# A nanobody against an Elizabethkingia single-stranded DNA-binding protein

The starting design is a nanobody (VHH) that lies across several strands and an adjoining loop of its target, a single-stranded DNA-binding protein from Elizabethkingia. Every structure and binding effect described here is computed, and none has been measured.

Target sequence: MEKTNRIYLSGEIIADVDFSCESCAIAWVKLETIDSFVDEAGEEYSTVQDHNLVAVGNIAEIFKNFLLKGMKIQVWGKLAYHSYKEGDKDLRHVSIHVEKVKY

Starting nanobody: QVQLQESGGGLVQAGGSLRLSCVASGRGFATSAMVWFRQAPGKERKFVAAIWFELTYYAESVKGRFTISRDNAKNTVHLQMNSLKPEDTAVYYCHSLRRGSTDDYWGKGTQVTVSS

Computed backbone of the complex, before any changes:
């Protein structure tokens, strides 16, 4: 059985693009997604999620030069869990490594 | 303010190896991106490699020869440079990237000289 890690998100950029220096080849975007559904009784519900996106290289250049807060975009990438320590605490950071973007 | 100290440079023959280190001060190192740049005499500073958590990225000219890594317990990032060429001769700088910080700060760098 082949193991797979692939993610697709369509959403809105909700903060200014966070990026390294002009030539550092890494950038971050926070993306909001909204899932809506109607239950059997006709009641409408929605779930809002914020996603931490990260890109390197050419995709980071796209983030820095072309993406703005408020834009709706589509991203494809991989989900990543990053474990680390601060003092005695075991912590986890979650991000999406973006490999393709449409804007 | 971020303080960065590069070390490990020196003179080496072509085909040789060097390991650079950069020690960063302060808290939050584990969640910071760390970047190596280099500047040859008379040329612009150029990107070499970056690391954020397990995510790495390399300039095409060093891919396969250089490896960036980090030791969060020591607030240190390393650049392992193998198969060195004369064109790798430069001053190597490290830079730390944190959200909400200024990124105009550069250390003094460490000289790498590769002879034929």
């Amino acid at each position: 059985m082949e193991k797979t890690n692939r993610i697709y998100l369509s959403g809105e950029i909700i903060a200014d693009v966070d990026f390294s220096c002009e030539s550092c080849a890494i950038a971050w975007v926070k993306l909001e997604t909204i899932d809506s559904f109607v239950d059997e009784a006709g009641e409408e519900y929605s779930t809002v999620q914020d996603h931490n996106l990260v890109a390197v290289g050419n995709i980071a250049e796209i983030f820095k030069n072309f993406l703005l807060k408020g834009m709706k975009i589509q991203v494809w990438g991989k989900l990543a869990y990053h474990s680390y320590k601060e003092g005695d605490k075991d912590l986890r950071h979650v991000s999406i490594h973006v490999e393709k973007v449409k804007y | 303010q971020v303080q960065l100290q590069e070390s490990g440079g020196g003179l080496v023959q072509a085909g040789g190896s060097l390991r650079l280190s950069c020690v960063a001060s302060g808290r939050g190192f584990a969640t910071s991106a760390m970047v190596w740049f280099r500047q040859a005499p008379g040329k612009e500073r150029k990107f070499v490699a970056a690391i954020w958590f397990e995510l790495t990225y390399y300039a095409e000219s060093v891919k396969g020869r250089f490896t960036i890594s980090r030791d969060n317990a020591k607030n240190t990032v390393h650049l392992q440079m193998n198969s060195l060429k004369p064109e790798d001769t430069a001053v190597y700088y490290c830079h730390s990237l944190r959200r909400g910080s200024t990124d105009d700060y550069w250390g003094k760098g460490t000289q790498v000289t590769v002879s034929s």

Residues are numbered sequentially along each chain, with no antibody numbering scheme.

The binder's CDR2 covers the strands. Its W52 rests against target I26, W28, V54, H93 and S95, while its F53 meets target H82, Y84 and H93. Binder E54 hydrogen-bonds to target H82, and binder L55 and Y57 flank target V56.

In CDR1, binder A30 and T31 touch target Y84, and binder A33 touches target W28. The target loop from D18 to A25 faces the binder's V35, F37, F47 and L97, and forms a salt bridge through D18 with binder R99 in CDR3.

All mutations are in the binder. Each mutant is built on, and compared with, the baseline: the best design up to that point.

## CDR2 and CDR3 along the target's strands

Q: What does Y57F, which removes a hydroxyl from CDR2, do to the design?

A: It is computed to be strongly unfavorable. The tyrosine lies against target A25, V56 and G57, whereas phenylalanine keeps V56 and exchanges the others for I26. Binder F37 also loses target S23 and C24. The hydroxyl may help seat the ring, although it has no identified hydrogen bond.

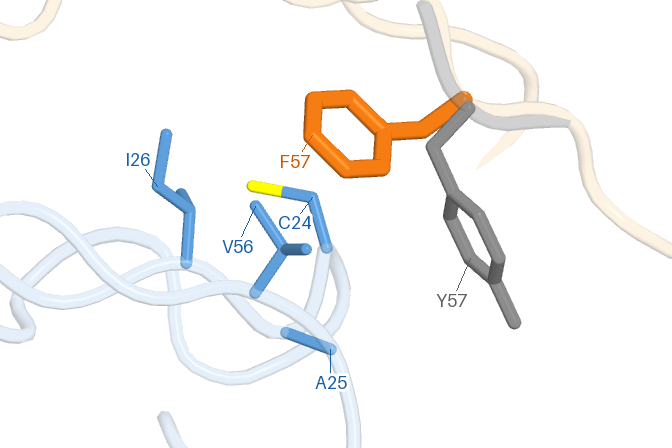
Y57F near target C24, A25, I26 and V56, with the old binder laid onto the new pose, the old side chain gray, the new one orange and target residues blue. Here and below, any dashes link polar atoms that lie close in one sampled model; the text follows the consensus of the predictions, so the two can differ.

Q: How does W52L, in the same loop, fare?

A: This mutant ranks far lower. Tryptophan spans a broad patch from target I26 and W28 to H93 and S95, and with leucine the binder cannot be placed reliably. Leucine is hydrophobic too, but probably too small to replace that wide, flat surface.

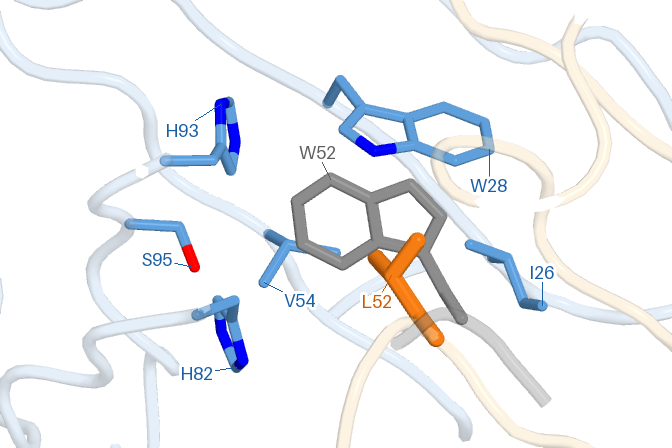
W52L with target I26, W28, V54, H82, H93 and S95.

Q: What happens with R99K, an exchange of positive residues in CDR3?

A: The mutation is predicted to be harmless, with no clear gain, so the baseline keeps arginine. Lysine gives up the salt bridge to target D18 and leans on target W28. Either the bridge contributes little, or the new contact makes up for it.

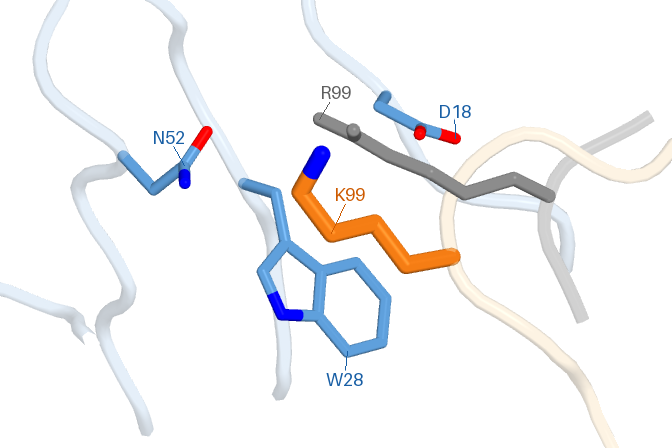
R99K with target D18, W28 and N52.

Q: And F53M, back in CDR2?

A: It is predicted to be highly damaging. Methionine still reaches target H82 and H93 but loses Y84. A flexible chain seems a poor substitute for a rigid ring among these aromatic target residues.

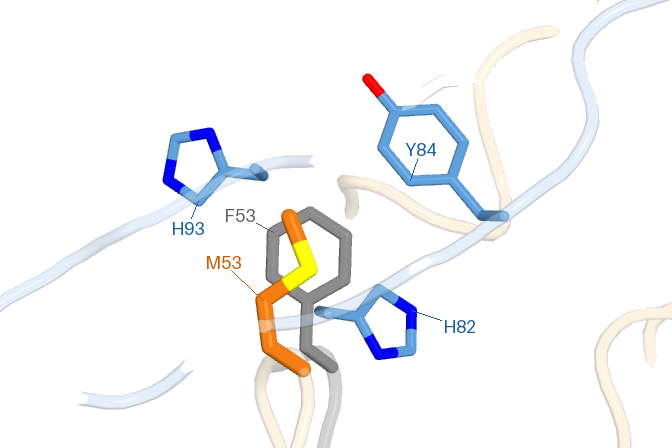
F53M with target H82, Y84 and H93.

Q: What is the effect of R99E+D103G, both in CDR3?

A: The pair is computed to be unfavorable. Glutamate trades the bridge with target D18 for contact with target W28, and binder L55 loses target V54 and H97. Position 103 has no lasting target contact before or after. A negative charge near D18 could be costly, but so could a loop loosened by glycine, and this mutant cannot separate the two.

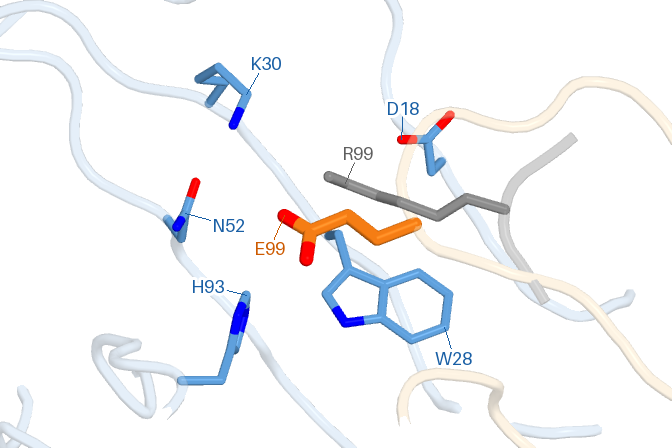
R99E with target D18, W28, K30, N52 and H93.

Q: How does F53I compare with the baseline?

A: It ranks much lower. The phenylalanine's fit against target H82, Y84 and H93 gives way to a complex with no dependable arrangement. Isoleucine is shorter and branches near the backbone, which suggests that shape matters here beyond hydrophobicity.

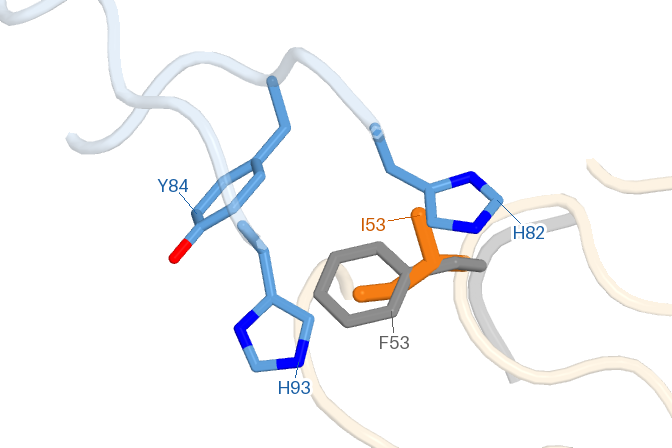
F53I with target H82, Y84 and H93.

Q: What does a larger ring do in Y57W?

A: Y57W is predicted to be harmful. Tryptophan hydrogen-bonds to the backbone of target A25 and adds contact with I26, but leaves G57. Binder F37 meanwhile loses target C21 and C24, and binder L55 loses target V54. Both replacements for Y57 lose G57 and disturb F37, so tyrosine may fit best with its neighbors. A new hydrogen bond does not guarantee a better design.

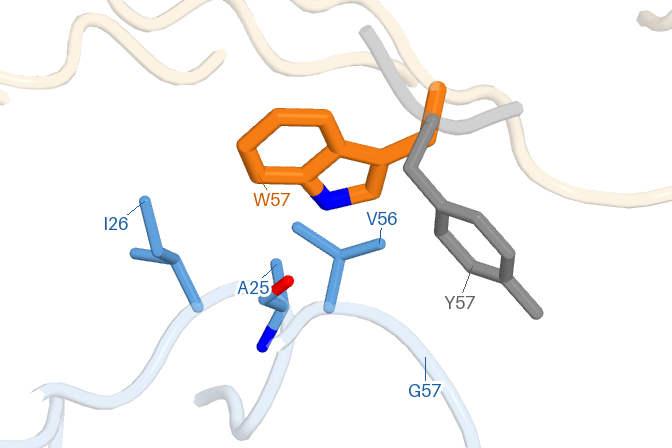
Y57W with target A25, I26, V56 and G57.

Q: What comes of F53Y+D103E, pairing a CDR2 mutation with one in CDR3?

A: This mutant ranks lower. Tyrosine keeps the contacts with target H82, Y84 and H93, and position 103 still makes no steady contact. Binder R99 swaps its bridge to target D18 for a hydrogen bond to target N52. These contacts do not clearly explain the drop, and neither mutation can be blamed alone.

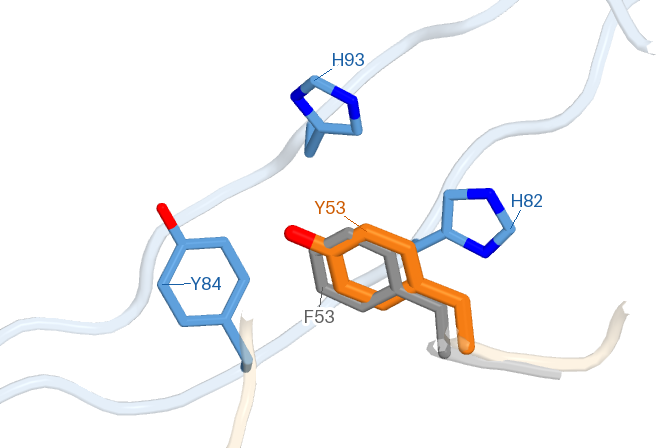
F53Y with target H82, Y84 and H93.

## Facing the target's D18–A25 loop

Q: How does V35Y, in CDR1, affect the design?

A: It is computed to be favorable, and it becomes the baseline. Valine touches target C24, while the longer tyrosine reaches target S20. Binder H95 gains a hydrogen bond to that serine, binder A50 meets target I26, and binder F37 moves from target C21 and C24 to E22. The larger side chain appears to reseat the loop against the binder.

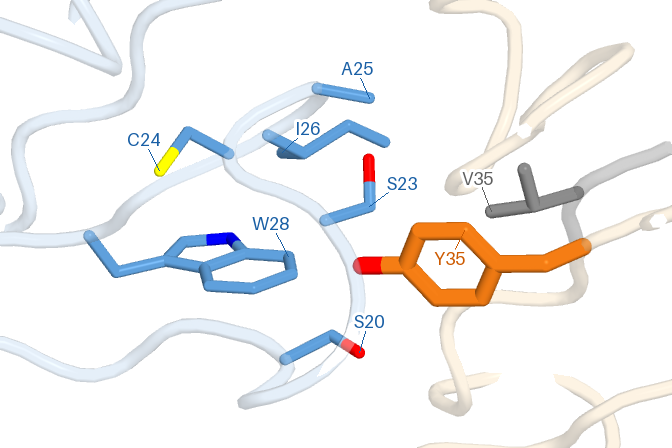
V35Y with target S20, S23, C24, A25, I26 and W28.

Q: What does L97Y in CDR3 do in this setting?

A: L97Y is predicted to be helpful and is carried forward with V35Y. Leucine in the baseline touches target F19, S20 and W28. Tyrosine keeps these and adds hydrogen bonds to target D18 and the backbone of F19. A ring with a polar tip plausibly suits this mixed aromatic and polar patch. The gain comes even though binder R99 loses its salt bridge and binder D104 sits near the like-charged target E22.

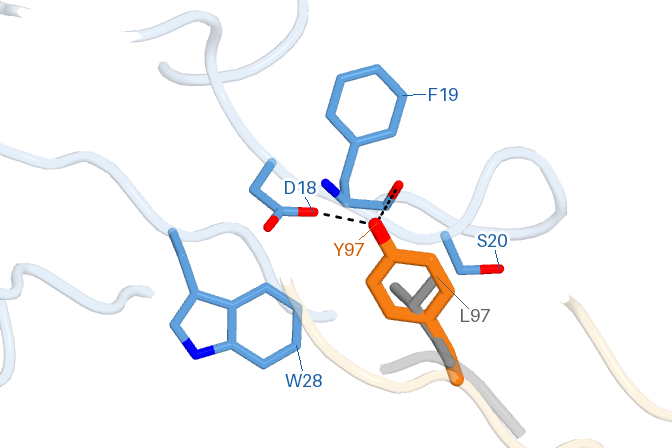
L97Y with target D18, F19, S20 and W28.

Q: How does Y35H+R99Q, changing CDR1 and CDR3 together, turn out?

A: It ranks higher, and both mutations enter the baseline. Where the tyrosine touches target S20 and S23, histidine lies against C24 and I26 and hydrogen-bonds to the backbone of A25. Glutamine keeps the arginine's contact with target W28 and adds a hydrogen bond to target N52. Binder D104 also gains one to target S20. Better-matched polar groups may explain the gain, but the credit belongs to the pair.

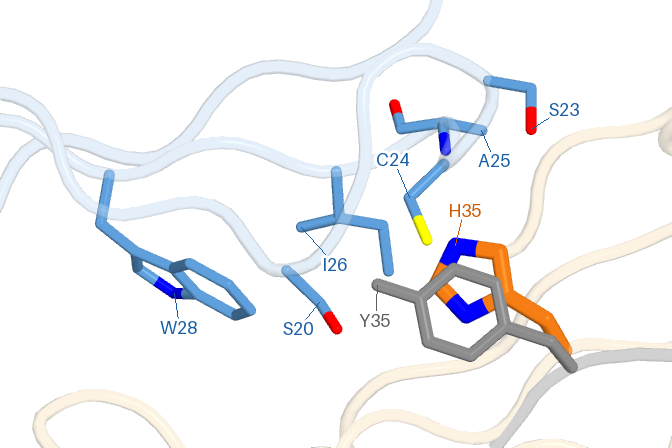
Y35H with target S20, S23, C24, A25, I26 and W28.

## Around the target's aromatic residues

Q: What happens when F53H puts a polar ring into CDR2?

A: The mutation is predicted to be tolerated, without improving on the baseline, which keeps F53. Histidine preserves the contacts with target H82, Y84 and H93 and hydrogen-bonds to H93, though binder W52 loses touch with that residue. Unlike methionine or isoleucine, it offers a flat ring, which may be what this site needs.

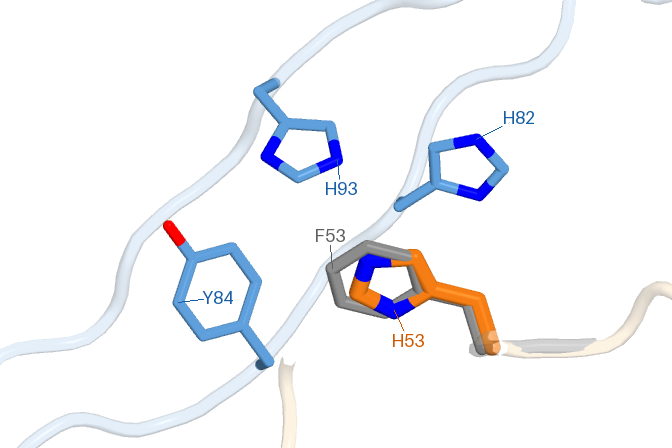
F53H with target H82, Y84 and H93.

Q: What about T31L in CDR1?

A: It ranks about level with the baseline and is not kept. Leucine touches target Y84 just as threonine does. The extra hydrophobic bulk finds no new partner, which may be why so little changes.

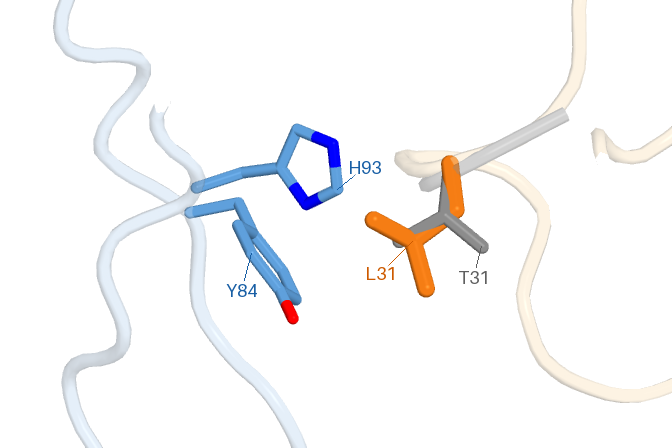
T31L with target Y84 and H93.

Q: How does the design respond to F53R?

A: F53R is computed to be very unfavorable. Arginine touches target H82 and hydrogen-bonds to H93, but loses Y84. The binder shifts, and its H35 comes away from target A25 and I26. Histidine makes a hydrogen bond to H93 at no evident cost, so arginine's length, charge or lack of a ring is the likelier problem.

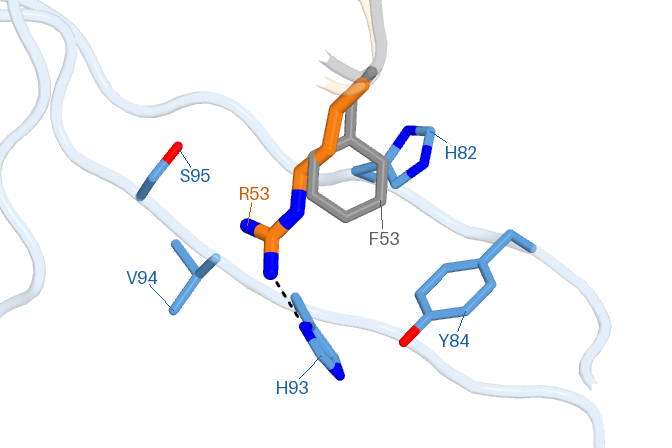
F53R with target H82, Y84, H93, V94 and S95.

Q: What does Q99M, a nonpolar substitution in CDR3, change?

A: Its computed effect is neutral, and Q99 stays. Methionine retains the contact with target W28 and forgoes the hydrogen bond to target N52. That bond therefore seems dispensable, and a long side chain lying against W28 may be enough.

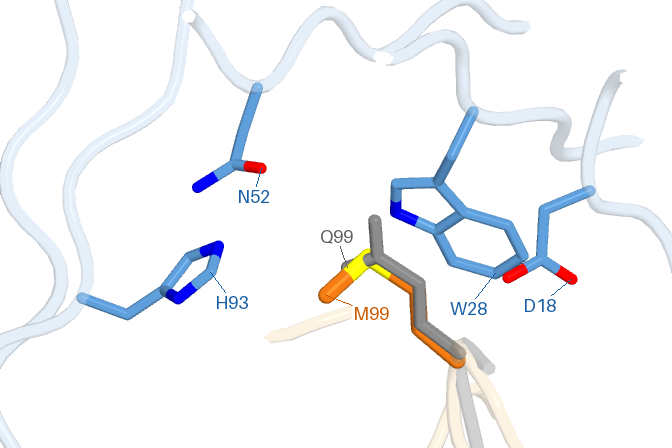
Q99M with target D18, W28, N52 and H93.

## Beside target A25 and I26

Q: What is the result of H35Y+A50Y, in CDR1 and CDR2?

A: The combination ranks far lower. Tyrosine at 35 keeps target C24 and I26 and adds S20, but lacks histidine's hydrogen bond to the A25 backbone. Tyrosine at 50, where alanine touches only I26, now bonds to that backbone. Binder F47 loses target A25, and binder F37 loses target S23. Since Y35 is favorable in an earlier setting, crowding between the two large rings is plausible, but A50Y is not tested alone.

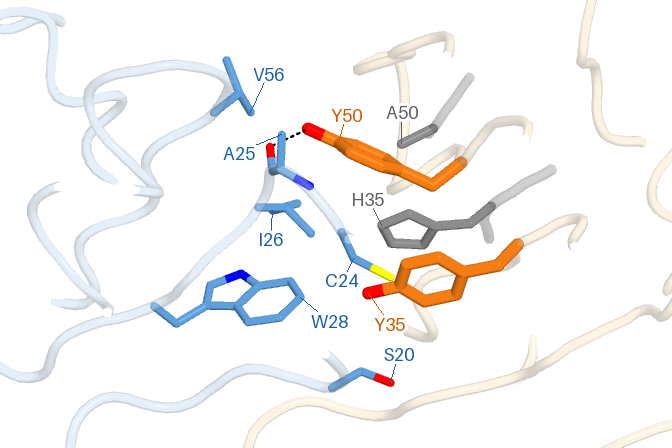
H35Y+A50Y with target S20, C24, A25, I26, W28 and V56.

Q: How does A33Y in CDR1 fare?

A: It is predicted to be severely damaging. Tyrosine keeps alanine's contact with target W28, reaches I26, and hydrogen-bonds to the backbone of A25 and I26. However, binder H35 loses both A25 and I26, and binder A50 loses I26. The new ring seems to displace neighbors that already serve this patch well.

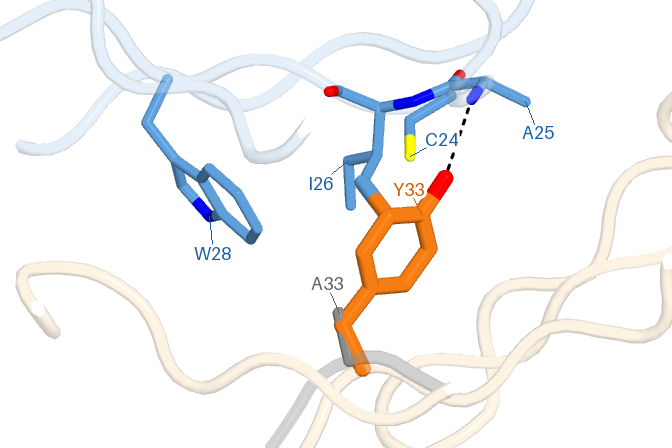
A33Y with target C24, A25, I26 and W28.

## What the target wants

The best design overall is V35H+L97Y+R99Q relative to the start. It ranks far higher than the starting nanobody, and its interface is predicted with confidence.

Final nanobody: QVQLQESGGGLVQAGGSLRLSCVASGRGFATSAMHWFRQAPGKERKFVAAIWFELTYYAESVKGRFTISRDNAKNTVHLQMNSLKPEDTAVYYCHSYRQGSTDDYWGKGTQVTVSS

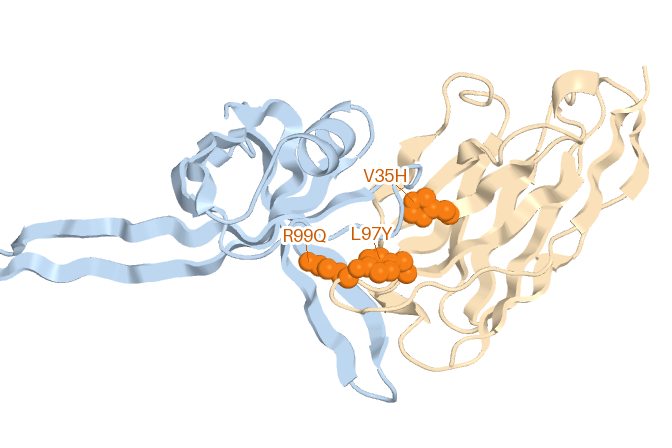
The whole final complex, with the target pale blue, the binder pale orange and the side chains that differ from the start as orange spheres.

On the target's strands, the predictions favor an aromatic CDR2. They support the broad W52 over target W28, V54 and H93, and tyrosine at 57 beside target V56 and G57. Position 53 does best with a compact flat ring, phenylalanine or histidine, that reaches target Y84 as well as H82 and H93.

Along the target's loop, they favor rings that can also hydrogen-bond: Y97 toward target D18 and F19, and H35, adopted together with Q99, toward the A25 backbone. Position 99 accepts several long side chains and shows no need for a salt bridge, while position 31 accepts threonine or leucine.

The predictions argue against shrinking W52, replacing Y57 with another aromatic, or putting a non-aromatic side chain at 53. They also favor leaving A33 small and, less certainly, A50, because added bulk near target A25 and I26 appears to make new contacts at the expense of existing ones.